Researcher: The target is an archaeal M67 family peptidase: MRVSGKLVKKMVEHAREKAEEEEVCGIILGKNNRALMVMRATNTSENPEYIYSMSARDIIRASDTAEELGYEVIGFYHSHPCGSPVPSGIDVARATWDGAYYIILNLKGNIKAWRWQENKKRFSEEKLIIE

The starting design is this minibinder: MKARVKFYIEDGERKVRFYASNQEKAEKVVLALMDLNYQLKEEGLIPIANIRIRRNGDSLRIVAIFFEPLSDIREMLFDHLRKQKLEFEVEN

The predicted pose of the binder on its target:
């Protein structure tokens, strides 16, 4: 997955606004394996310190924006404020989008990309190219 | 106007299509699908393969693609749609 340093900075800034209190989440728009835009989403989870839940409104808004710009929804990001950028058991349970990119980051700026493999029911680490 | 729900097979893929006449109804469909997907994983079933959303005028067309047989997910889907307080009808 290819992502600009500017987009990485936007995701890190989003995570840092909530600090250790909440996981943040957002939607990645782009083409193929290249991220071109990120859109913040509201974490609607009742337990936001440990899990994220994305609102349907934000998903629909991102789909509209992608259509307007000629992009696709290619993935999602979320933060692990006090953890590593590795999928949790809850992340595995909530993954829905076969072949989508998942970016996980922490407050220190550690960031990794993953792809959900539905046939194997697991995340596989994807090479993240910051450009 | 009630949301319309169609179960069908296209190009070997198991699909459920929703027509929602406005954004509020579309949001309820998306929430129901997210909850359904969580239930599938909790029960050890294969989760939803993909969800595609396209705007068509004032309405939204939502298509969910399943690995599980549609007969196995039908009643679970209806339960989640009802939980969202969405009125719907199944079309041929």
């Amino acid at each position: 997955m290819r992502v600009s340093g500017k987009l990485v900075k936007k995701m890190v800034e989003h995570a840092r606004e909530k600090a250790e209190e909440e996981e943040v989440c957002g939607i990645i728009l782009g083409k193929n394996n290249r991220a071109l835009m990120v859109m913040r989403a509201t974490n609607t989870s009742e337990n936001p310190e440990y899990i994220y839940s994305m609102s349907a409104r934000d998903i629909i808004r991102a789909s509209d924006t992608a259509e307007e710009l000629g992009y696709e929804v290619i993935g999602f990001y979320h933060s692990h404020p006090c953890g590593s950028p590795v999928p949790s058991g809850i992340d595995v349970a909530r993954a829905t989008w076969d072949g989508a990119y998942y970016i996980i980051l922490n407050l220190k700026g550690n960031i990794k990309a993953w792809r959900w493999q539905e046939n194997k029911k697991r995340f596989s680490e994807e090479k993240l190219i910051i450009e | 106007m009630k949301a319309r729900v169609k179960f069908y097979i296209e190009d070997g893929e198991r699909k459920v299509r929703f027509y929602a006449s406005n954004q509020e109804k579309a949001e309820k469909v998306v929430l129901a699908l997210m909850d359904l997907n969580y239930q599938l994983k909790e029960e050890g079933l294969i989760p939803i393969a993909n969800i595609r959303i396209r705007r068509n005028g004032d309405s939204l067309r939502i298509v969910a693609i399943f690995f599980e047989p549609l007969s196995d997910i039908r009643e679970m889907l209806f339960d989640h749609l009802r939980k969202q307080k969405l009125e719907f009808e199944v079309e041929n």

Modeller: All the structures and outcomes here are model predictions, and none has been tested by experiment.

Researcher: The first design changes binder strand residues R54→Y and R55→L. R54 grazes target E67, and R55 forms a salt bridge with target D64. What is the expected affinity change?

Modeller: A large predicted decrease, with no reliable placement of the binder. Both changes remove positive charge beside acidic target residues, which may be the cause. The starting design stays.

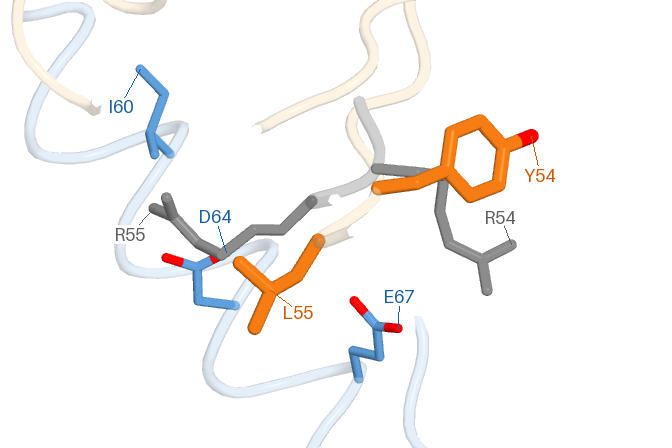
Binder changes R54→Y and R55→L near target I60, D64 and E67, with old side chains gray, new ones orange and target residues blue. Only one of the repeated predictions is pictured each time, with dashes for its possible hydrogen bonds; the text follows the consensus of the predictions, so the two can differ.

Researcher: In the binder's first helix, E27 lies against target A56 and R57, forming a salt bridge with the arginine. Loop residue L45 brushes target K121. Can E27→V with L45→I be regarded as beneficial?

Modeller: No, it is predicted to be very detrimental, and the binding mode becomes uncertain. Valine cannot pair with R57 and suits helices poorly, though L45→I may contribute.

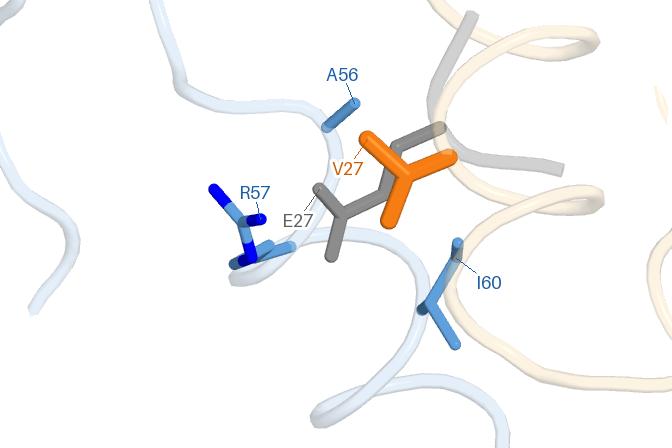
E27→V beside target A56, R57 and I60.

Researcher: E27→W replaces that same glutamate, alongside K41→V. K41, further along the helix, hydrogen-bonds to the backbone of target V92, A93 and A95. Is predicted binding up, down or flat?

Modeller: Sharply down, with no dependable pose. Tryptophan has no charge to offer R57, and valine cannot donate side-chain hydrogen bonds, so polar anchors at both ends of the helix are probably lost.

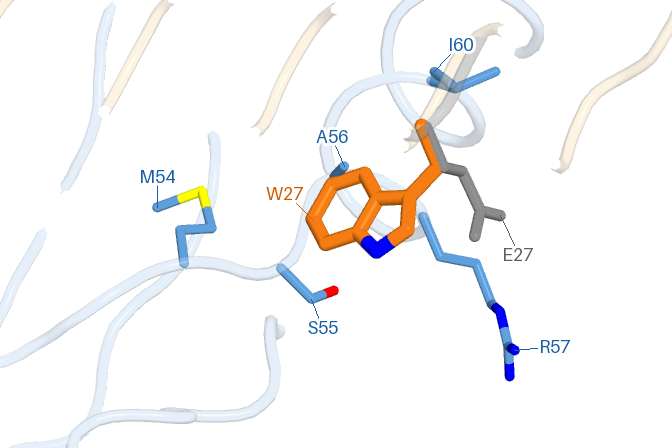
E27→W, overlaid on the earlier pose, near target A56, R57 and I60.

Researcher: Helix residue N37 rests against target T96, and strand residue I51 against target W97. With N37→E and I51→V, is modelled binding tightened or loosened?

Modeller: Loosened, by the look of it. E37 hydrogen-bonds to T96, but the smaller V51 hardly reaches W97, and binder I53 loses its backbone hydrogen bond to target S63. Those losses plausibly outweigh the gain.

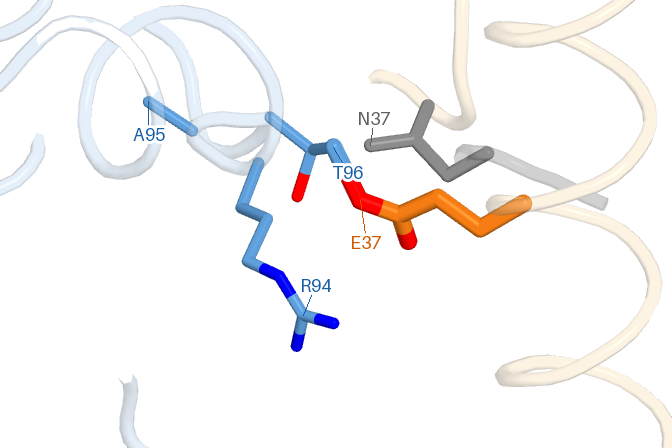
N37→E beside target R94, A95 and T96.

Researcher: E27→V and K41→R alter the residues that hold target R57 and the backbone around A93. Do you estimate that they strengthen, weaken or preserve binding?

Modeller: They weaken it greatly, by this estimate, leaving the pose unresolved. Arginine can still donate hydrogen bonds, so I suspect the missing glutamate more.

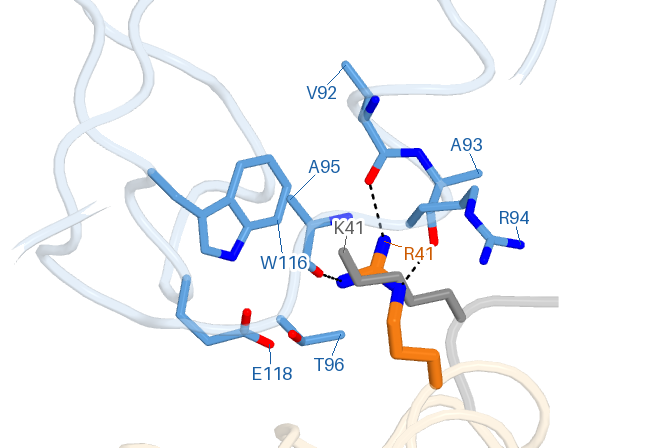
K41→R among target V92, A93, A95 and E118.

Researcher: E27→K and R55→S replace the salt-bridge partners of target R57 and D64. Does that make a better or a worse binder?

Modeller: A much worse one, in the prediction, with no trustworthy arrangement. Lysine would probably repel R57, and serine cannot balance the charge on D64. The starting design remains the best design so far.

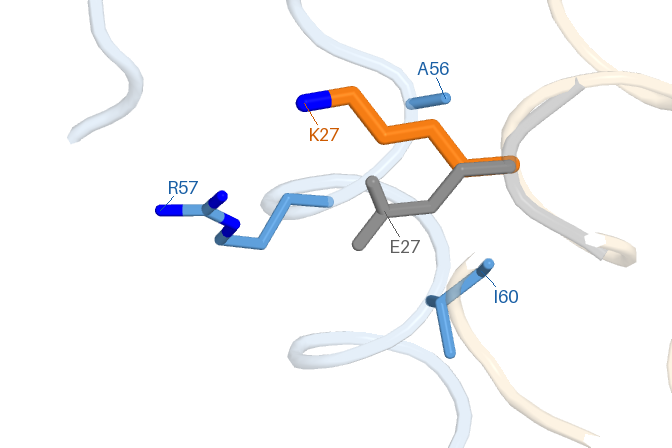
E27→K, overlaid on the earlier pose, near target A56, R57 and I60.

Researcher: What affinity change is expected from K41→R with I51→L? The lysine binds the target backbone around A93, and the isoleucine touches target W97.

Modeller: A predicted increase, making this the best design so far. R41 keeps hydrogen bonds to the A93 and A95 backbone and adds a salt bridge with target E118, despite approaching the positive K121. L51 stays against W97, joined by binder I48. Arginine's broad guanidinium group may help by serving backbone and acid together, although the changes are not separated.

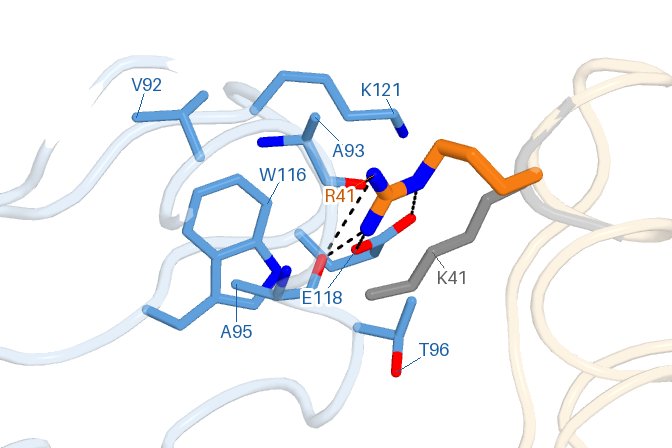
K41→R near target A93, A95, E118 and K121, with the old binder overlaid on the new pose.

Researcher: On that background, are E27→D and P47→Y beneficial? E27 sits against target A56 and R57, and loop residue P47 against target T96 and E118.

Modeller: No, they are computed to be highly detrimental, with no credible pose. Aspartate keeps the charge but shortens the reach, while tyrosine may crowd the loop. Either could be responsible.

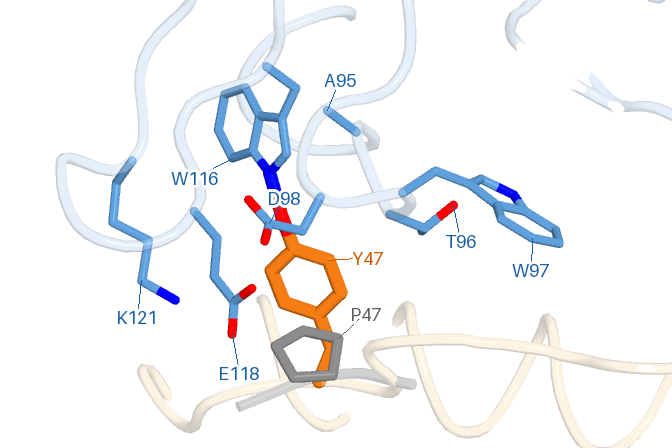
P47→Y near target T96, W97 and E118.

Researcher: Loop residue I46 only skims target E118, and the binder's strand residue V63 has no lasting target contact. Do I46→L and V63→I send predicted binding up, down or flat?

Modeller: Up, and both are carried forward. Neither new side chain touches the target consistently. Binder M34 moves from target I59 to W97, while L51 loosens from W97 and R54 from target E67. These contacts do not explain the gain.

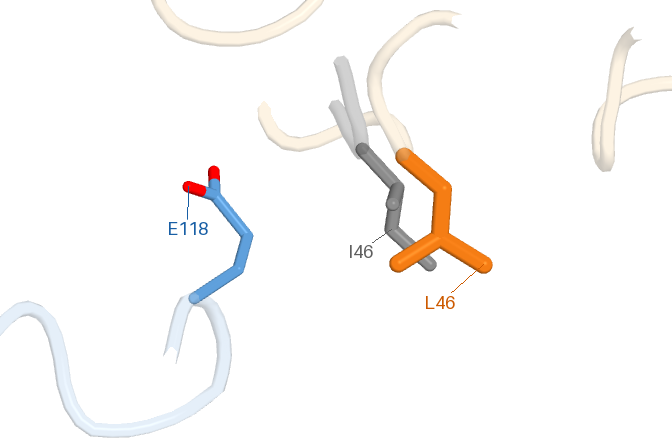
I46→L beside target E118.

Researcher: Helix residue Q23 lightly touches target R57 and I60, and strand residue R52 grazes target S63, E67 and E72. Do Q23→V and R52→K tighten or loosen modelled binding?

Modeller: They loosen it greatly, and no clear pose emerges. Such faint original contacts offer little explanation.

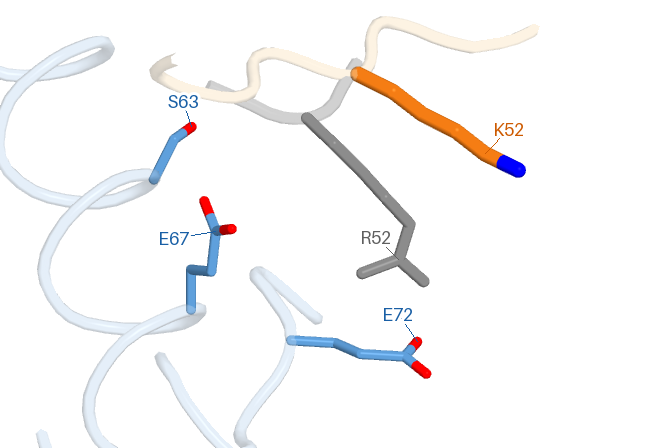
R52→K near target S63, E67 and E72.

Researcher: On the binder's strand, A49 has no stable target contact, and N50 just reaches target W97. Would you estimate that A49→F with N50→F strengthens, weakens or preserves binding?

Modeller: It weakens it considerably, by this estimate. F49 only brushes target D98, and F50 finds no regular partner. Contacts are rearranged elsewhere, with binder V30 leaving target I59. The rings seem to add bulk without finding a pocket.

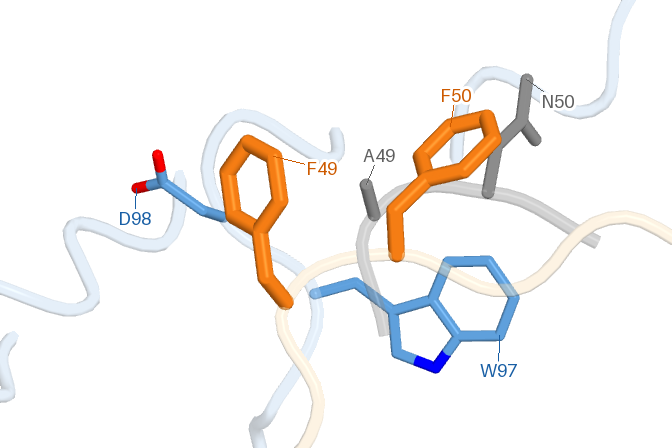
A49→F and N50→F near target W97 and D98.

Researcher: Q23→M and R52→L replace the residues lightly touching target I60 and E67, respectively. A better or a worse binder?

Modeller: A far worse one, as modelled. M23 settles against I60, but L52 makes no sustained contact and the pose shifts. Both designs replacing Q23 and R52 fare badly, so these marginal residues may help orient the binder, though I cannot say which matters.

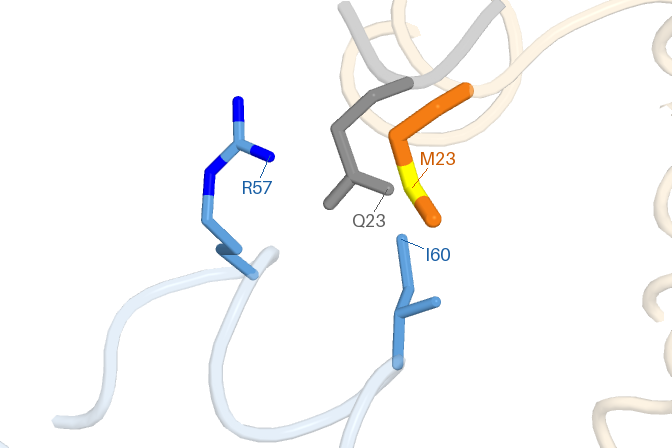
Q23→M beside target R57 and I60.

Researcher: N37 now hydrogen-bonds to target T96. Strand residue I53 nestles against target I60 and S63, with backbone hydrogen bonds to S63 and D64. What is the expected affinity change for N37→M with I53→N?

Modeller: A large predicted decrease. M37 touches T96 and W97, and N53 hydrogen-bonds to D64, but position 53 no longer covers I60, and R41 loses its salt bridge with target E118. A polar side chain may be a poor match beside the hydrophobic I60.

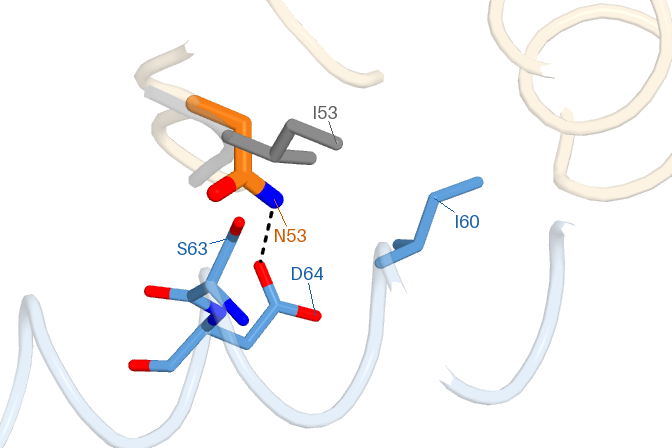
I53→N near target I60, S63 and D64.

Researcher: Can L31→M with I53→Y be considered beneficial? Helix residue L31 leans on target A56, and I53 on target I60 and S63.

Modeller: No, the prediction is strongly unfavorable, and the binder's position is uncertain. Tyrosine may be too large where the strand hugs the target helix, though methionine could share the blame.

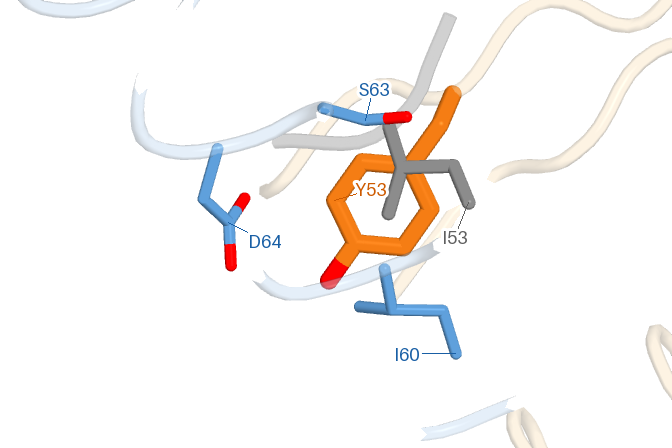
I53→Y near target I60, S63 and D64.

Researcher: E27 pairs with target R57, while L51 now only skirts target I59, S63 and W97. With E27→Q and L51→S, is predicted binding up, down or flat?

Modeller: Far down, without a convincing pose. Glutamine keeps glutamate's shape but lacks its charge, and serine removes hydrophobic bulk near W97. Both could matter.

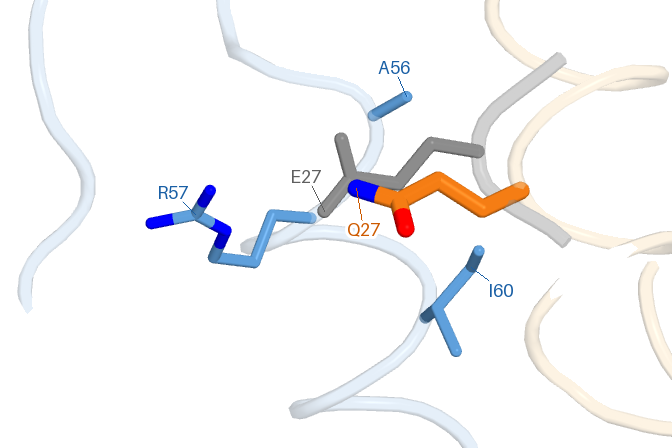
E27→Q beside target A56, R57 and I60.

Researcher: N37→P replaces the helix residue hydrogen-bonded to target T96, and P47→G the loop residue resting on target E118. Is modelled binding tightened or loosened?

Modeller: Tightened, by the look of it, so this becomes the best design so far. P37 touches T96, the G47 backbone hydrogen-bonds to E118, and binder L46 now meets target E118 and N119. Replacing proline with glycine frees a backbone NH and may let the loop settle closer. Proline usually strains a helix, so P37 may merely be tolerated.

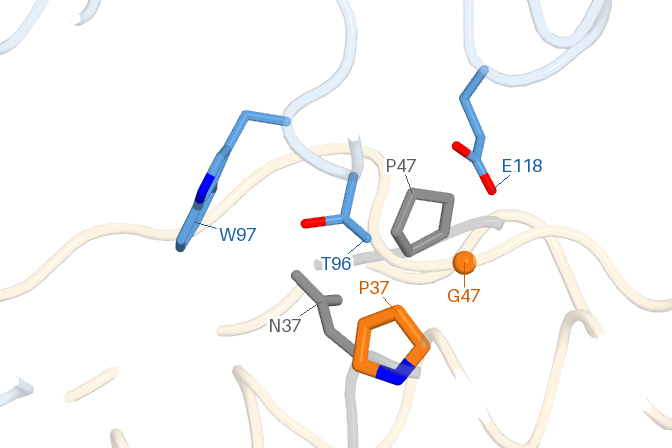
P47→G and N37→P near target T96, W97 and E118.

Researcher: Loop residue D11 has no persistent target contact. Helix residue Y38 lies against target R94 and T96 and hydrogen-bonds to the R94 backbone. What is your estimate for D11→G with Y38→Q: stronger, weaker or preserved binding?

Modeller: Stronger, by this estimate, and both changes are kept. G11 remains out of contact, Q38 touches target A93, and binder R41 now lies against target A95 and W116. Binder Q23 also meets target I60. The slimmer glutamine may let R41 seat better, though an indirect effect of G11 is possible.

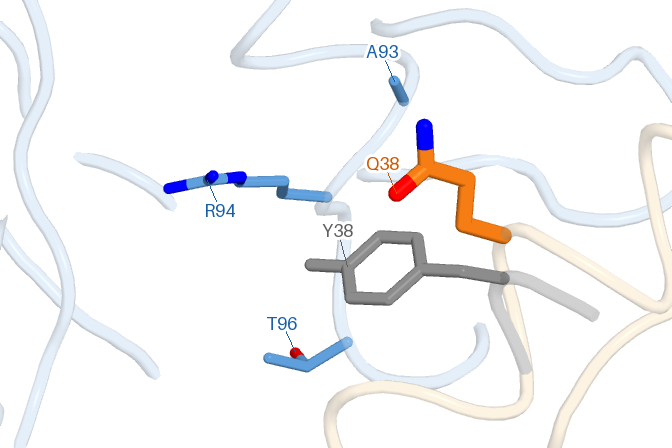
Y38→Q near target A93, R94 and T96.

Researcher: R41 binds the backbone of target A93 and A95, touches W116 and K121, and pairs with E118, which the G47 backbone also holds. Do R41→K and G47→N make a better or a worse binder?

Modeller: A much worse one, according to the prediction. K41 retains only the hydrogen bond to A95, N47 merely grazes E118 and K121, and binder E27 and L31 lose contact with target A56. Releasing E118 from both positions is a likely cause.

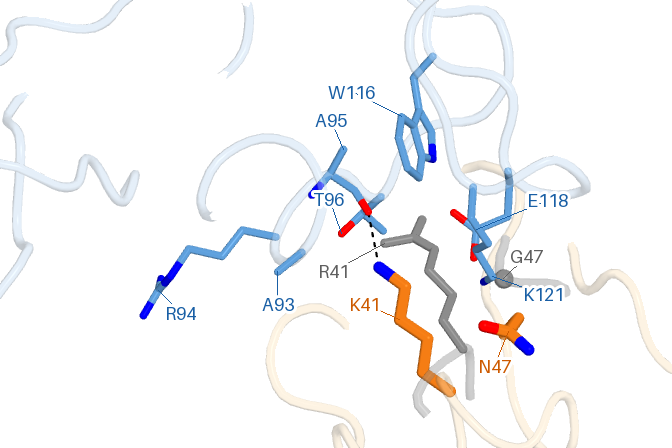
R41→K and G47→N near target A93, A95, W116 and E118.

Researcher: A49 lightly touches target W97 and D98, and R55 has its salt bridge with target D64. What affinity change is expected from A49→I with R55→S?

Modeller: A large predicted decrease. I49 forms a backbone hydrogen bond with D98, and S55 hydrogen-bonds to D64, but the charge pairing is gone. Every design replacing R55 fares badly, suggesting the arginine matters, though it never changes alone.

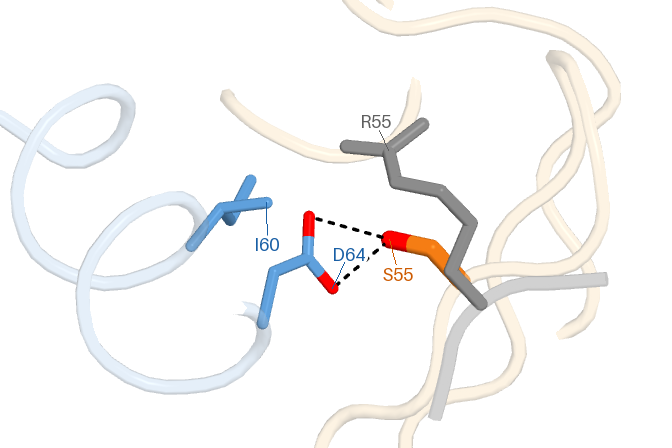
R55→S beside target I60 and D64.

Researcher: Which design is best overall?

Modeller: The one carrying D11→G, N37→P, Y38→Q, K41→R, I46→L, P47→G, I51→L and V63→I. It has a confidently modelled interface and is predicted to bind far better than the start: MKARVKFYIEGGERKVRFYASNQEKAEKVVLALMDLPQQLREEGLLGIANLRIRRNGDSLRIIAIFFEPLSDIREMLFDHLRKQKLEFEVEN

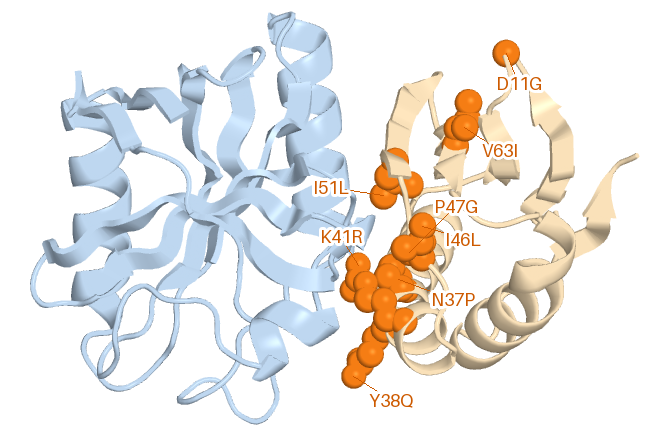
The final complex, with the target pale blue, the binder pale orange and side chains differing from the start as orange spheres.

Researcher: What does this target want from a binder?

Modeller: The predictions favor complementary charges around a hydrophobic center, although paired changes leave each residue's share uncertain. On the charged side, that means binder E27 for target R57, binder R55 for target D64, and binder R41 for target E118 and the A93 and A95 backbone.

The target's A56, I59 and I60 patch is covered by binder V30, L31, M34 and L60, and its W97 by binder I48 and L51. A medium-sized aliphatic residue looks best at binder position 53, whose backbone bonds to target S63. Glycine at binder position 47 and glutamine at 38 appear to leave room for a close fit around E118 and A93.

The predictions argue against replacing E27 or R55, shrinking position 51, putting asparagine or tyrosine at 53, adding aromatic bulk at 47, 49 and 50, or treating Q23 and R52 as expendable because their contacts are light.